# Side-chain edits to an antibody Fv against an OmpA family protein

The surface this antibody Fv covers on its target, an OmpA family protein from Pseudoxanthomonas, is mostly one face of a helix and the turn that follows it. Valines, alanines and a tryptophan lie there among glutamine, asparagine and acidic side chains. All structures and outcomes here are computed predictions, not experimental measurements.

Target sequence: MAAADVVDGRSARILFDSGSAVVPADTSARLSGVLGTLSADPGKRVRVSGFHDASGDAAANEALAKQRAEAIQQWLVVNGVAADRITLDKPAQTTGSGDADEARRVDVLVE

Starting design: VH: QVQLQESGPGLVKPSQTLSLTCSFSGFSLTNGLYGLGWIRQPSGKGLEWLAYISALDITLYNPSLKSRLTISKDTSKNQVSLKITSVTAADTAVYFCARFDMFAYSYWGQGTLVTVSS VL: DIQMTQSTSSLSASVGDRVTITCRASQRIDKHLAWYQQKPGKAVKLLIYYASNLQSGVPSRFSGSGSGTDYTLTISSLQQEDFATYFCQQTRSGSWTFGQGTKLEIK

The predicted pose of the binder on its target:
Amino acid sequence: MAAADVVDGRSARILFDSGSAVVPADTSARLSGVLGTLSADPGKRVRVSGFHDASGDAAANEALAKQRAEAIQQWLVVNGVAADRITLDKPAQTTGSGDADEARRVDVLVE
Amino acid sequence: QVQLQESGPGLVKPSQTLSLTCSFSGFSLTNGLYGLGWIRQPSGKGLEWLAYISALDITLYNPSLKSRLTISKDTSKNQVSLKITSVTAADTAVYFCARFDMFAYSYWGQGTLVTVSS
Amino acid sequence: DIQMTQSTSSLSASVGDRVTITCRASQRIDKHLAWYQQKPGKAVKLLIYYASNLQSGVPSRFSGSGSGTDYTLTISSLQQEDFATYFCQQTRSGSWTFGQGTKLEIK
């Protein structure tokens, strides 16, 4: 749900271009709510999961999903979230839901 | 080309406030990809991390010094500043600024010596 | 805070030697560890980030390894320009502490 990601303090989706793990330009806007929540409560942690669309080679796509998650982790650390508060989660299926544009993403969830 | 340059007063008297400025070029602190930190080194000693500011104005401070430190940025001037209040001889050191990315300080300035002496 | 210990403060070696410098964290840092080189009169230089990744422009004779709490920097064949002080740093949590440094001197 793209509209909820802008203000939601608990979760966000970061959408990536095809074949890319480059941090998107809108990342700060999409993660502003999550950063606010993590700043307000030092006891909370964040789960980061990477995904790819259905096209292409399976092993390369799994590596891409991991690279996307790692890029968002690095972004969070740069922006003040201690690394020990971040869990990189490998979902059972790394093919993202929805159409290709929505499948190429990183999901971020405050726990 | 990434460049960082520290500037400071050279000499500061005890009990005064030390003000340092890091001027940088070759990157921006407006896009969320980088942060800037301050690290110091007393003569013949190791490196001590002092403070950090991100592009989104998240600040982190060394807990042992936090009450005396203030970091700020001026993105219009490509500058990050550090103030250290109530200085003593223990604050005599070379002060470095450095850019943080990729879980490390990837680029460092040359450092500026500050001596605290009456 | 996480304490970083470099057990050797000074180490002597000859050009061509294989040199290993160690760094131990007081708790797990899970590869959030960097290595830096400092020479007198020069800017501090990043060598290795995330425990084992070589920074661009750093000669391939430098390598990093380790996991959990124990990390090493290796110089496979020491060159004249490698005589310097080497610092590790953790960036997992807290104040991003540095090790005390290991000075590598010519024998």

Numbering runs sequentially along each chain and follows no antibody scheme. At the start, the heavy-chain loops cover target Gln73 to Gly80 and reach across to target Val23, while the light-chain loops meet target Ala83 and Asp84. Each step edits the best design so far, the template, and is compared with it.

1. With heavy-chain Leu56→Gln and Phe100→Ser together, the complex is predicted to form far less readily. In the template, Leu56 of CDR-H2 rests against target Trp75 and Asn79, and Phe100 of CDR-H3 covers target Val77 and Val78. The variant cannot be placed reliably on the target. Both edits trade a hydrophobic side chain for a polar one, and this step alone cannot divide the blame.

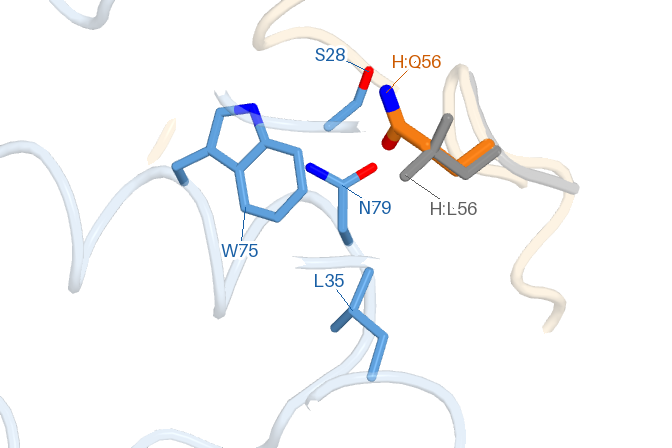
Heavy-chain Leu56→Gln, overlaid on the template's pose, with the old side chain gray, the new one orange, and target Ser28, Leu35, Trp75 and Asn79 blue. The close-ups each come from a single predicted structure, whose polar contacts are dashed; the description keeps to bonds found in a majority of the models.

2. Heavy-chain Tyr52→Ile gives a predicted loss of affinity. This CDR-H2 tyrosine lies against target Val78 and hydrogen-bonds to its backbone. Isoleucine is shorter, branches at the β-carbon and has no hydroxyl, but without a dependable model of the new complex we cannot tell which difference matters. The template keeps its tyrosine.

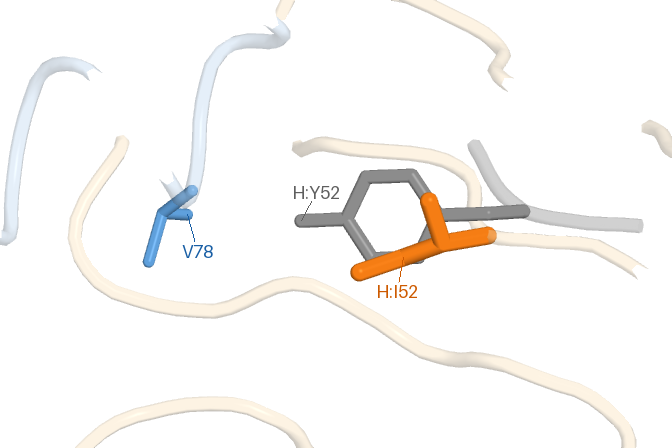
Heavy-chain Tyr52→Ile beside target Val78.

3. Set against the template, the heavy-chain Gly32→Phe variant is far inferior in computed binding. The glycine, in CDR-H1, uses its backbone to hydrogen-bond with target Trp75 and Asn79. No convincing pose emerges for the variant. Where the main chain comes this close to the target, there is probably too little room for a phenyl ring.

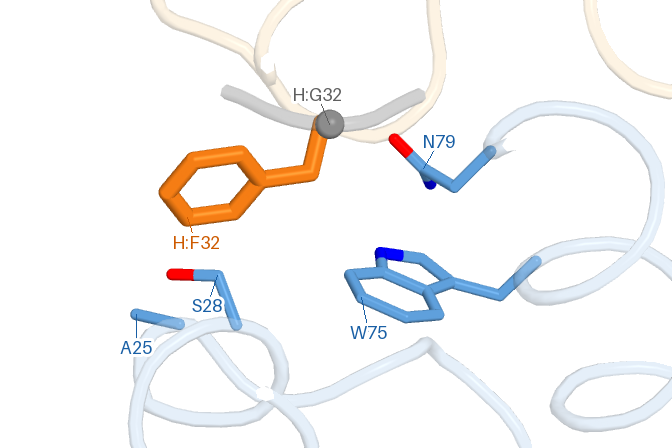
Heavy-chain Gly32→Phe with target Ala25, Ser28, Trp75 and Asn79.

4. Against the template, heavy-chain Phe100→Lys is expected to lose heavily on binding. The ring that covers target Val77 and Val78 is gone, and the Fv's position becomes uncertain. Valine side chains offer nothing to compensate a buried charge, so the likely problem is a cationic group where the target favors a nonpolar one. The starting design remains the template.

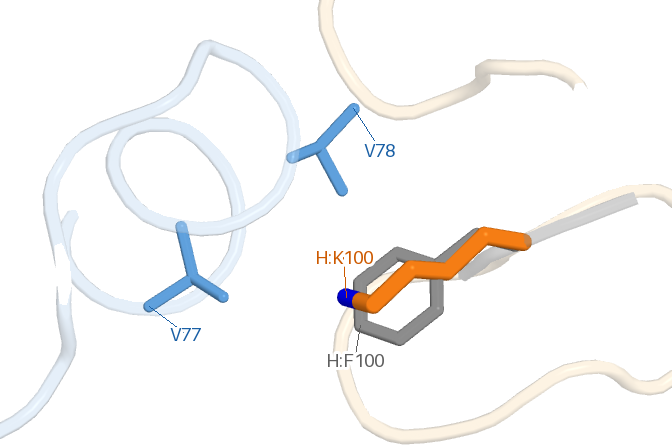
Heavy-chain Phe100→Lys, overlaid on the template's pose, with target Val77 and Val78.

5. If light-chain Arg92→Tyr is introduced, the predicted verdict for binding is improvement. Either residue at this CDR-L3 position makes main-chain hydrogen bonds with the backbone of target Ala83 and Asp84. Arginine packs only against Asp84, whereas tyrosine also covers Ala83, and a ring over that methyl group plausibly explains the gain. Although heavy-chain Ile58 loses touch with target Gly80, this variant becomes the template.

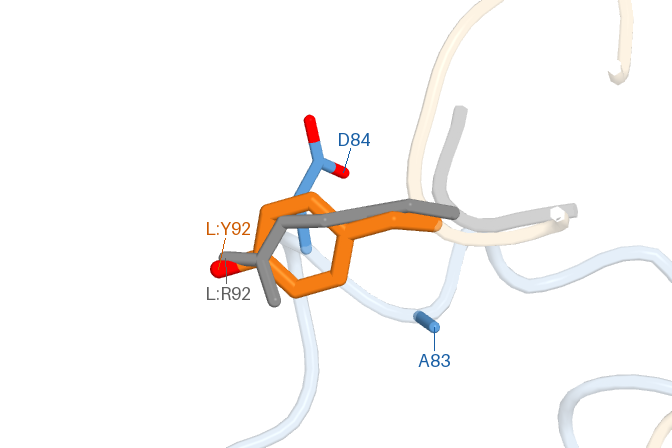
Light-chain Arg92→Tyr with target Ala83 and Asp84.

6. Heavy-chain Leu56→Gln, now alone, is predicted to leave the Fv binding about as tightly. Glutamine gives up leucine's contact with target Trp75 but stays against target Asn79 and hydrogen-bonds to it, apparently an even trade. Heavy-chain Ile58 shifts from target Asn79 to Gly80. The edit is not kept, but it suggests that heavy-chain Phe100→Ser does most of the damage in step 1.

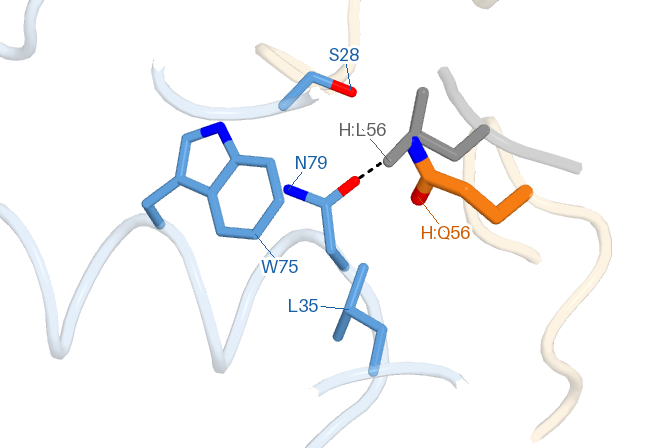
Heavy-chain Leu56→Gln among target Ser28, Leu35, Trp75 and Asn79.

7. If the Fv takes both heavy-chain Phe100→Lys and light-chain Tyr92→Leu, the complex is expected to form much less readily. One edit removes the ring over target Val77 and Val78, the other the ring over target Ala83 and Asp84, and the resulting pose is too uncertain to read. The lysine is very costly by itself in step 4, so the leucine cannot be judged. Neither edit is kept.

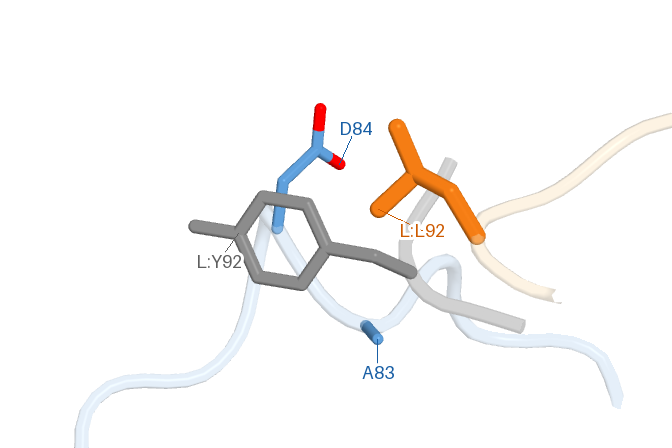
Light-chain Tyr92→Leu beside target Ala83 and Asp84.

8. Heavy-chain Tyr52→Pro yields rough parity in predicted affinity. Proline makes no lasting contact with the target, so the tyrosine's packing and hydrogen bond at target Val78 disappear. Meanwhile, light-chain Trp96 settles against target Val77, which may compensate. Losing the tyrosine's contacts therefore cannot fully explain the isoleucine result in step 2. The template is unchanged.

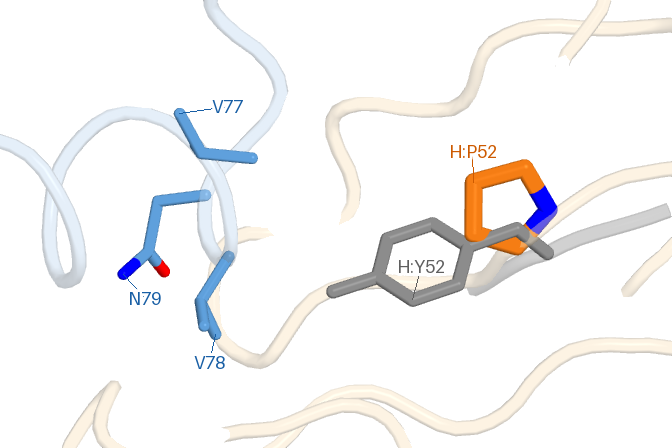
Heavy-chain Tyr52→Pro with target Val77, Val78 and Asn79.

9. The heavy-chain Asp101→Thr variant is practically indistinguishable from the template in modelled binding. This CDR-H3 aspartate only grazes target Gln74 and Val78. Threonine hydrogen-bonds to Gln74, and heavy-chain Ser54 gains a hydrogen bond to target Asn79. Such bonds replace ones to water, which may be why they bring no net benefit. Aspartate stays.

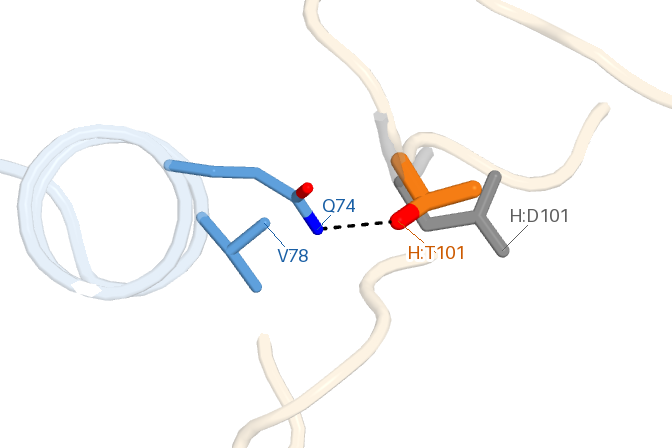
Heavy-chain Asp101→Thr near target Gln74 and Val78.

10. Heavy-chain Leu56→Thr likely ties with the template on predicted binding. Like glutamine, threonine lets go of target Trp75 while packing against target Asn79 and hydrogen-bonding to it. Heavy-chain Ile58 also regains target Gly80. Position 56 seems equally well served by a nonpolar contact with the tryptophan or a polar one with the asparagine, and leucine is retained.

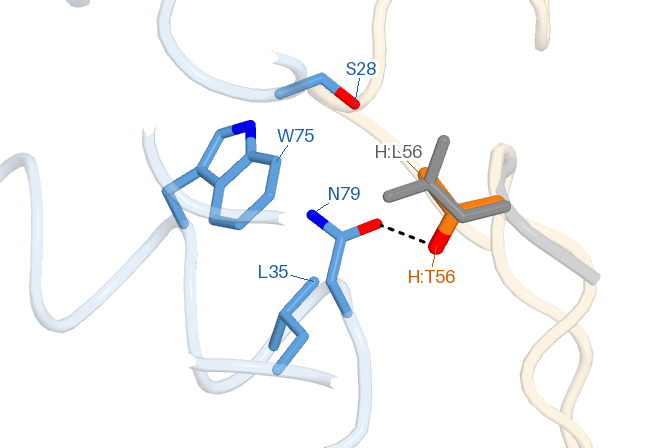
Heavy-chain Leu56→Thr among target Ser28, Leu35, Trp75 and Asn79.

11. With light-chain Gly94→Ser, the computed verdict is improved binding. The CDR-L3 glycine has no persistent target contact, and serine merely brushes target Ala82. Heavy-chain Ile58 picks up target Gly80, while light-chain Ser93 loses its hydrogen bond and packing with target Asp84. These contacts do not explain the gain, though serine may steady the loop by restricting its backbone. The edit is carried forward.

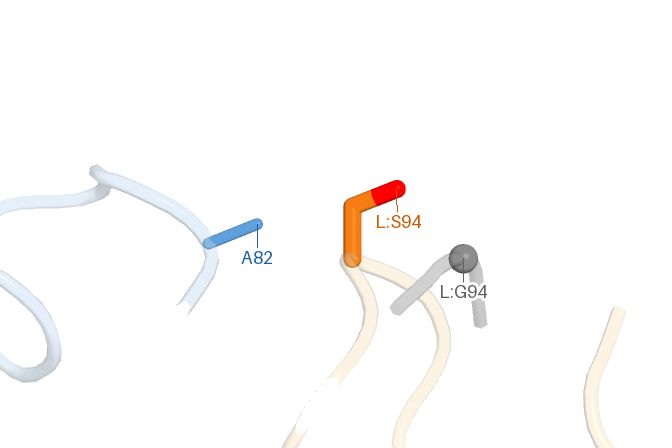
Light-chain Gly94→Ser beside target Ala82.

12. Together, heavy-chain Leu33→Met and Phe103→Tyr are predicted to leave the Fv binding more tightly. In the current template, Leu33 of CDR-H1 only skims target Trp75 and Val78. The longer, more flexible methionine lies against target Val23, a contact leucine makes in the starting design. In CDR-H3, tyrosine sits against target Gln74 just as phenylalanine does. The visible change is at methionine, but neither edit is tested alone, so the credit belongs to the pair. Both enter the template.

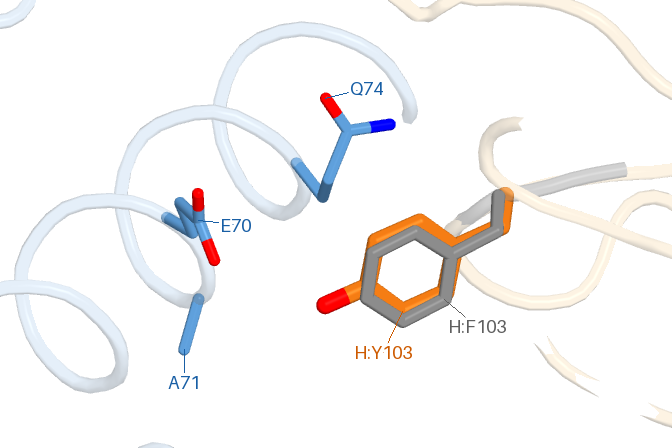
Heavy-chain Phe103→Tyr with target Glu70, Ala71 and Gln74.

13. After light-chain Ser94→Gly, the complex is predicted to form less readily. Both residues make only glancing contact with target Ala82, but with glycine, heavy-chain Ser54 comes away from target Asn79 and light-chain His32 from target Gln73. The result agrees with step 11 and suggests an indirect effect on loop shape or on how the Fv is seated. Serine stays.

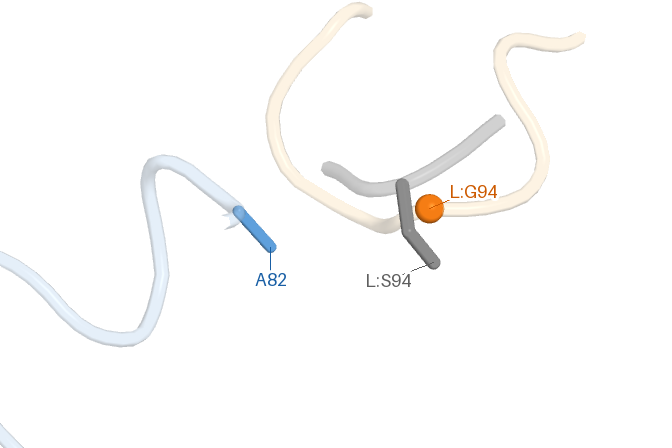
Light-chain Ser94→Gly beside target Ala82.

14. Light-chain Tyr92→His brings a drop in predicted affinity. Histidine preserves the main-chain hydrogen bonds to target Ala83 and Asp84 but, like arginine, packs only against Asp84. Its smaller, more polar ring leaves the alanine uncovered, which supports the idea that this contact is tyrosine's advantage. The template keeps tyrosine.

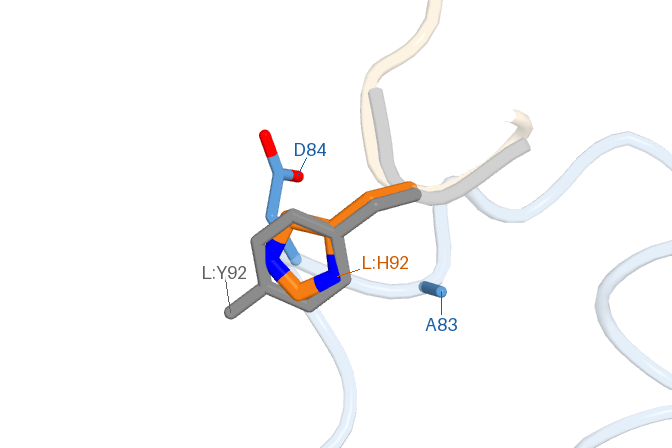
Light-chain Tyr92→His with target Ala83 and Asp84.

15. Compared with the template, the heavy-chain Gly32→Thr variant is superior in computed binding. Threonine keeps the backbone hydrogen bonds to target Trp75 and Asn79, and its side chain both hydrogen-bonds to Trp75 and nestles against it. A small side chain apparently fits where phenylalanine does not. The gain comes even though heavy-chain Ser54 parts from target Asn79 and heavy-chain Phe100 from target Val77. The edit is kept.

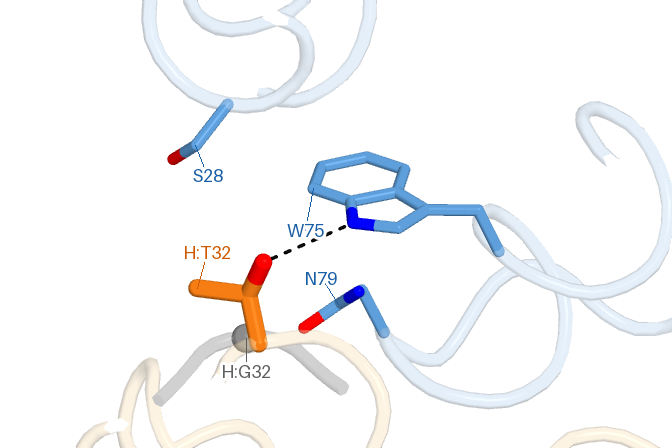
Heavy-chain Gly32→Thr with target Ser28, Trp75 and Asn79.

The best design overall is the step 15 variant, which is predicted to bind far better than the start and has a confidently modelled interface. It carries heavy-chain Gly32→Thr, Leu33→Met and Phe103→Tyr, with light-chain Arg92→Tyr and Gly94→Ser.

Final design: VH: QVQLQESGPGLVKPSQTLSLTCSFSGFSLTNTMYGLGWIRQPSGKGLEWLAYISALDITLYNPSLKSRLTISKDTSKNQVSLKITSVTAADTAVYFCARFDMYAYSYWGQGTLVTVSS VL: DIQMTQSTSSLSASVGDRVTITCRASQRIDKHLAWYQQKPGKAVKLLIYYASNLQSGVPSRFSGSGSGTDYTLTISSLQQEDFATYFCQQTYSSSWTFGQGTKLEIK

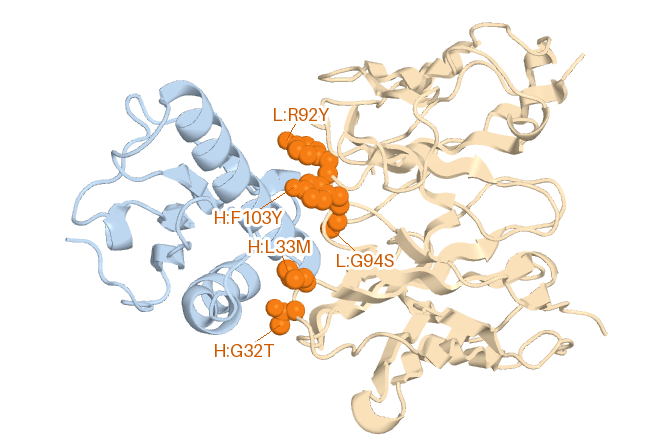
The whole final complex, with the target pale blue, the binder pale orange and the side chains that differ from the start as orange spheres.

For this target, the predictions favor nonpolar cover for the helix around Val78, with backbone hydrogen bonds on either side. Heavy-chain position 100 is best left as a hydrophobic ring, and heavy-chain position 32 favors a small hydroxyl-bearing residue, threonine, against target Trp75. Heavy-chain Met33 and Tyr103 are favored as a pair, on target Val23 and Gln74 respectively. Light-chain position 92 does best with a tyrosine spanning target Ala83 and Asp84, and light-chain position 94 with serine.

Other contacts in the final model go untested. Heavy-chain Met102 lies against target Val23, Ala71, Gln74 and Val78, light-chain Tyr50 meets target Glu70 and Gln73, and light-chain Lys31 sits near the like charge of target Lys66. There is latitude at heavy-chain position 56, which accepts leucine, glutamine or threonine, and at heavy-chain position 101, which accepts aspartate or threonine. Heavy-chain position 52 tolerates proline in place of tyrosine, but not isoleucine.

The predictions disfavor lysine, and probably serine, at heavy-chain position 100, a bulky ring at heavy-chain position 32, arginine or histidine at light-chain position 92, and glycine at light-chain position 94. They also show no reward for an added hydrogen bond alone: the one that accompanies a gain, at target Trp75, comes with new packing.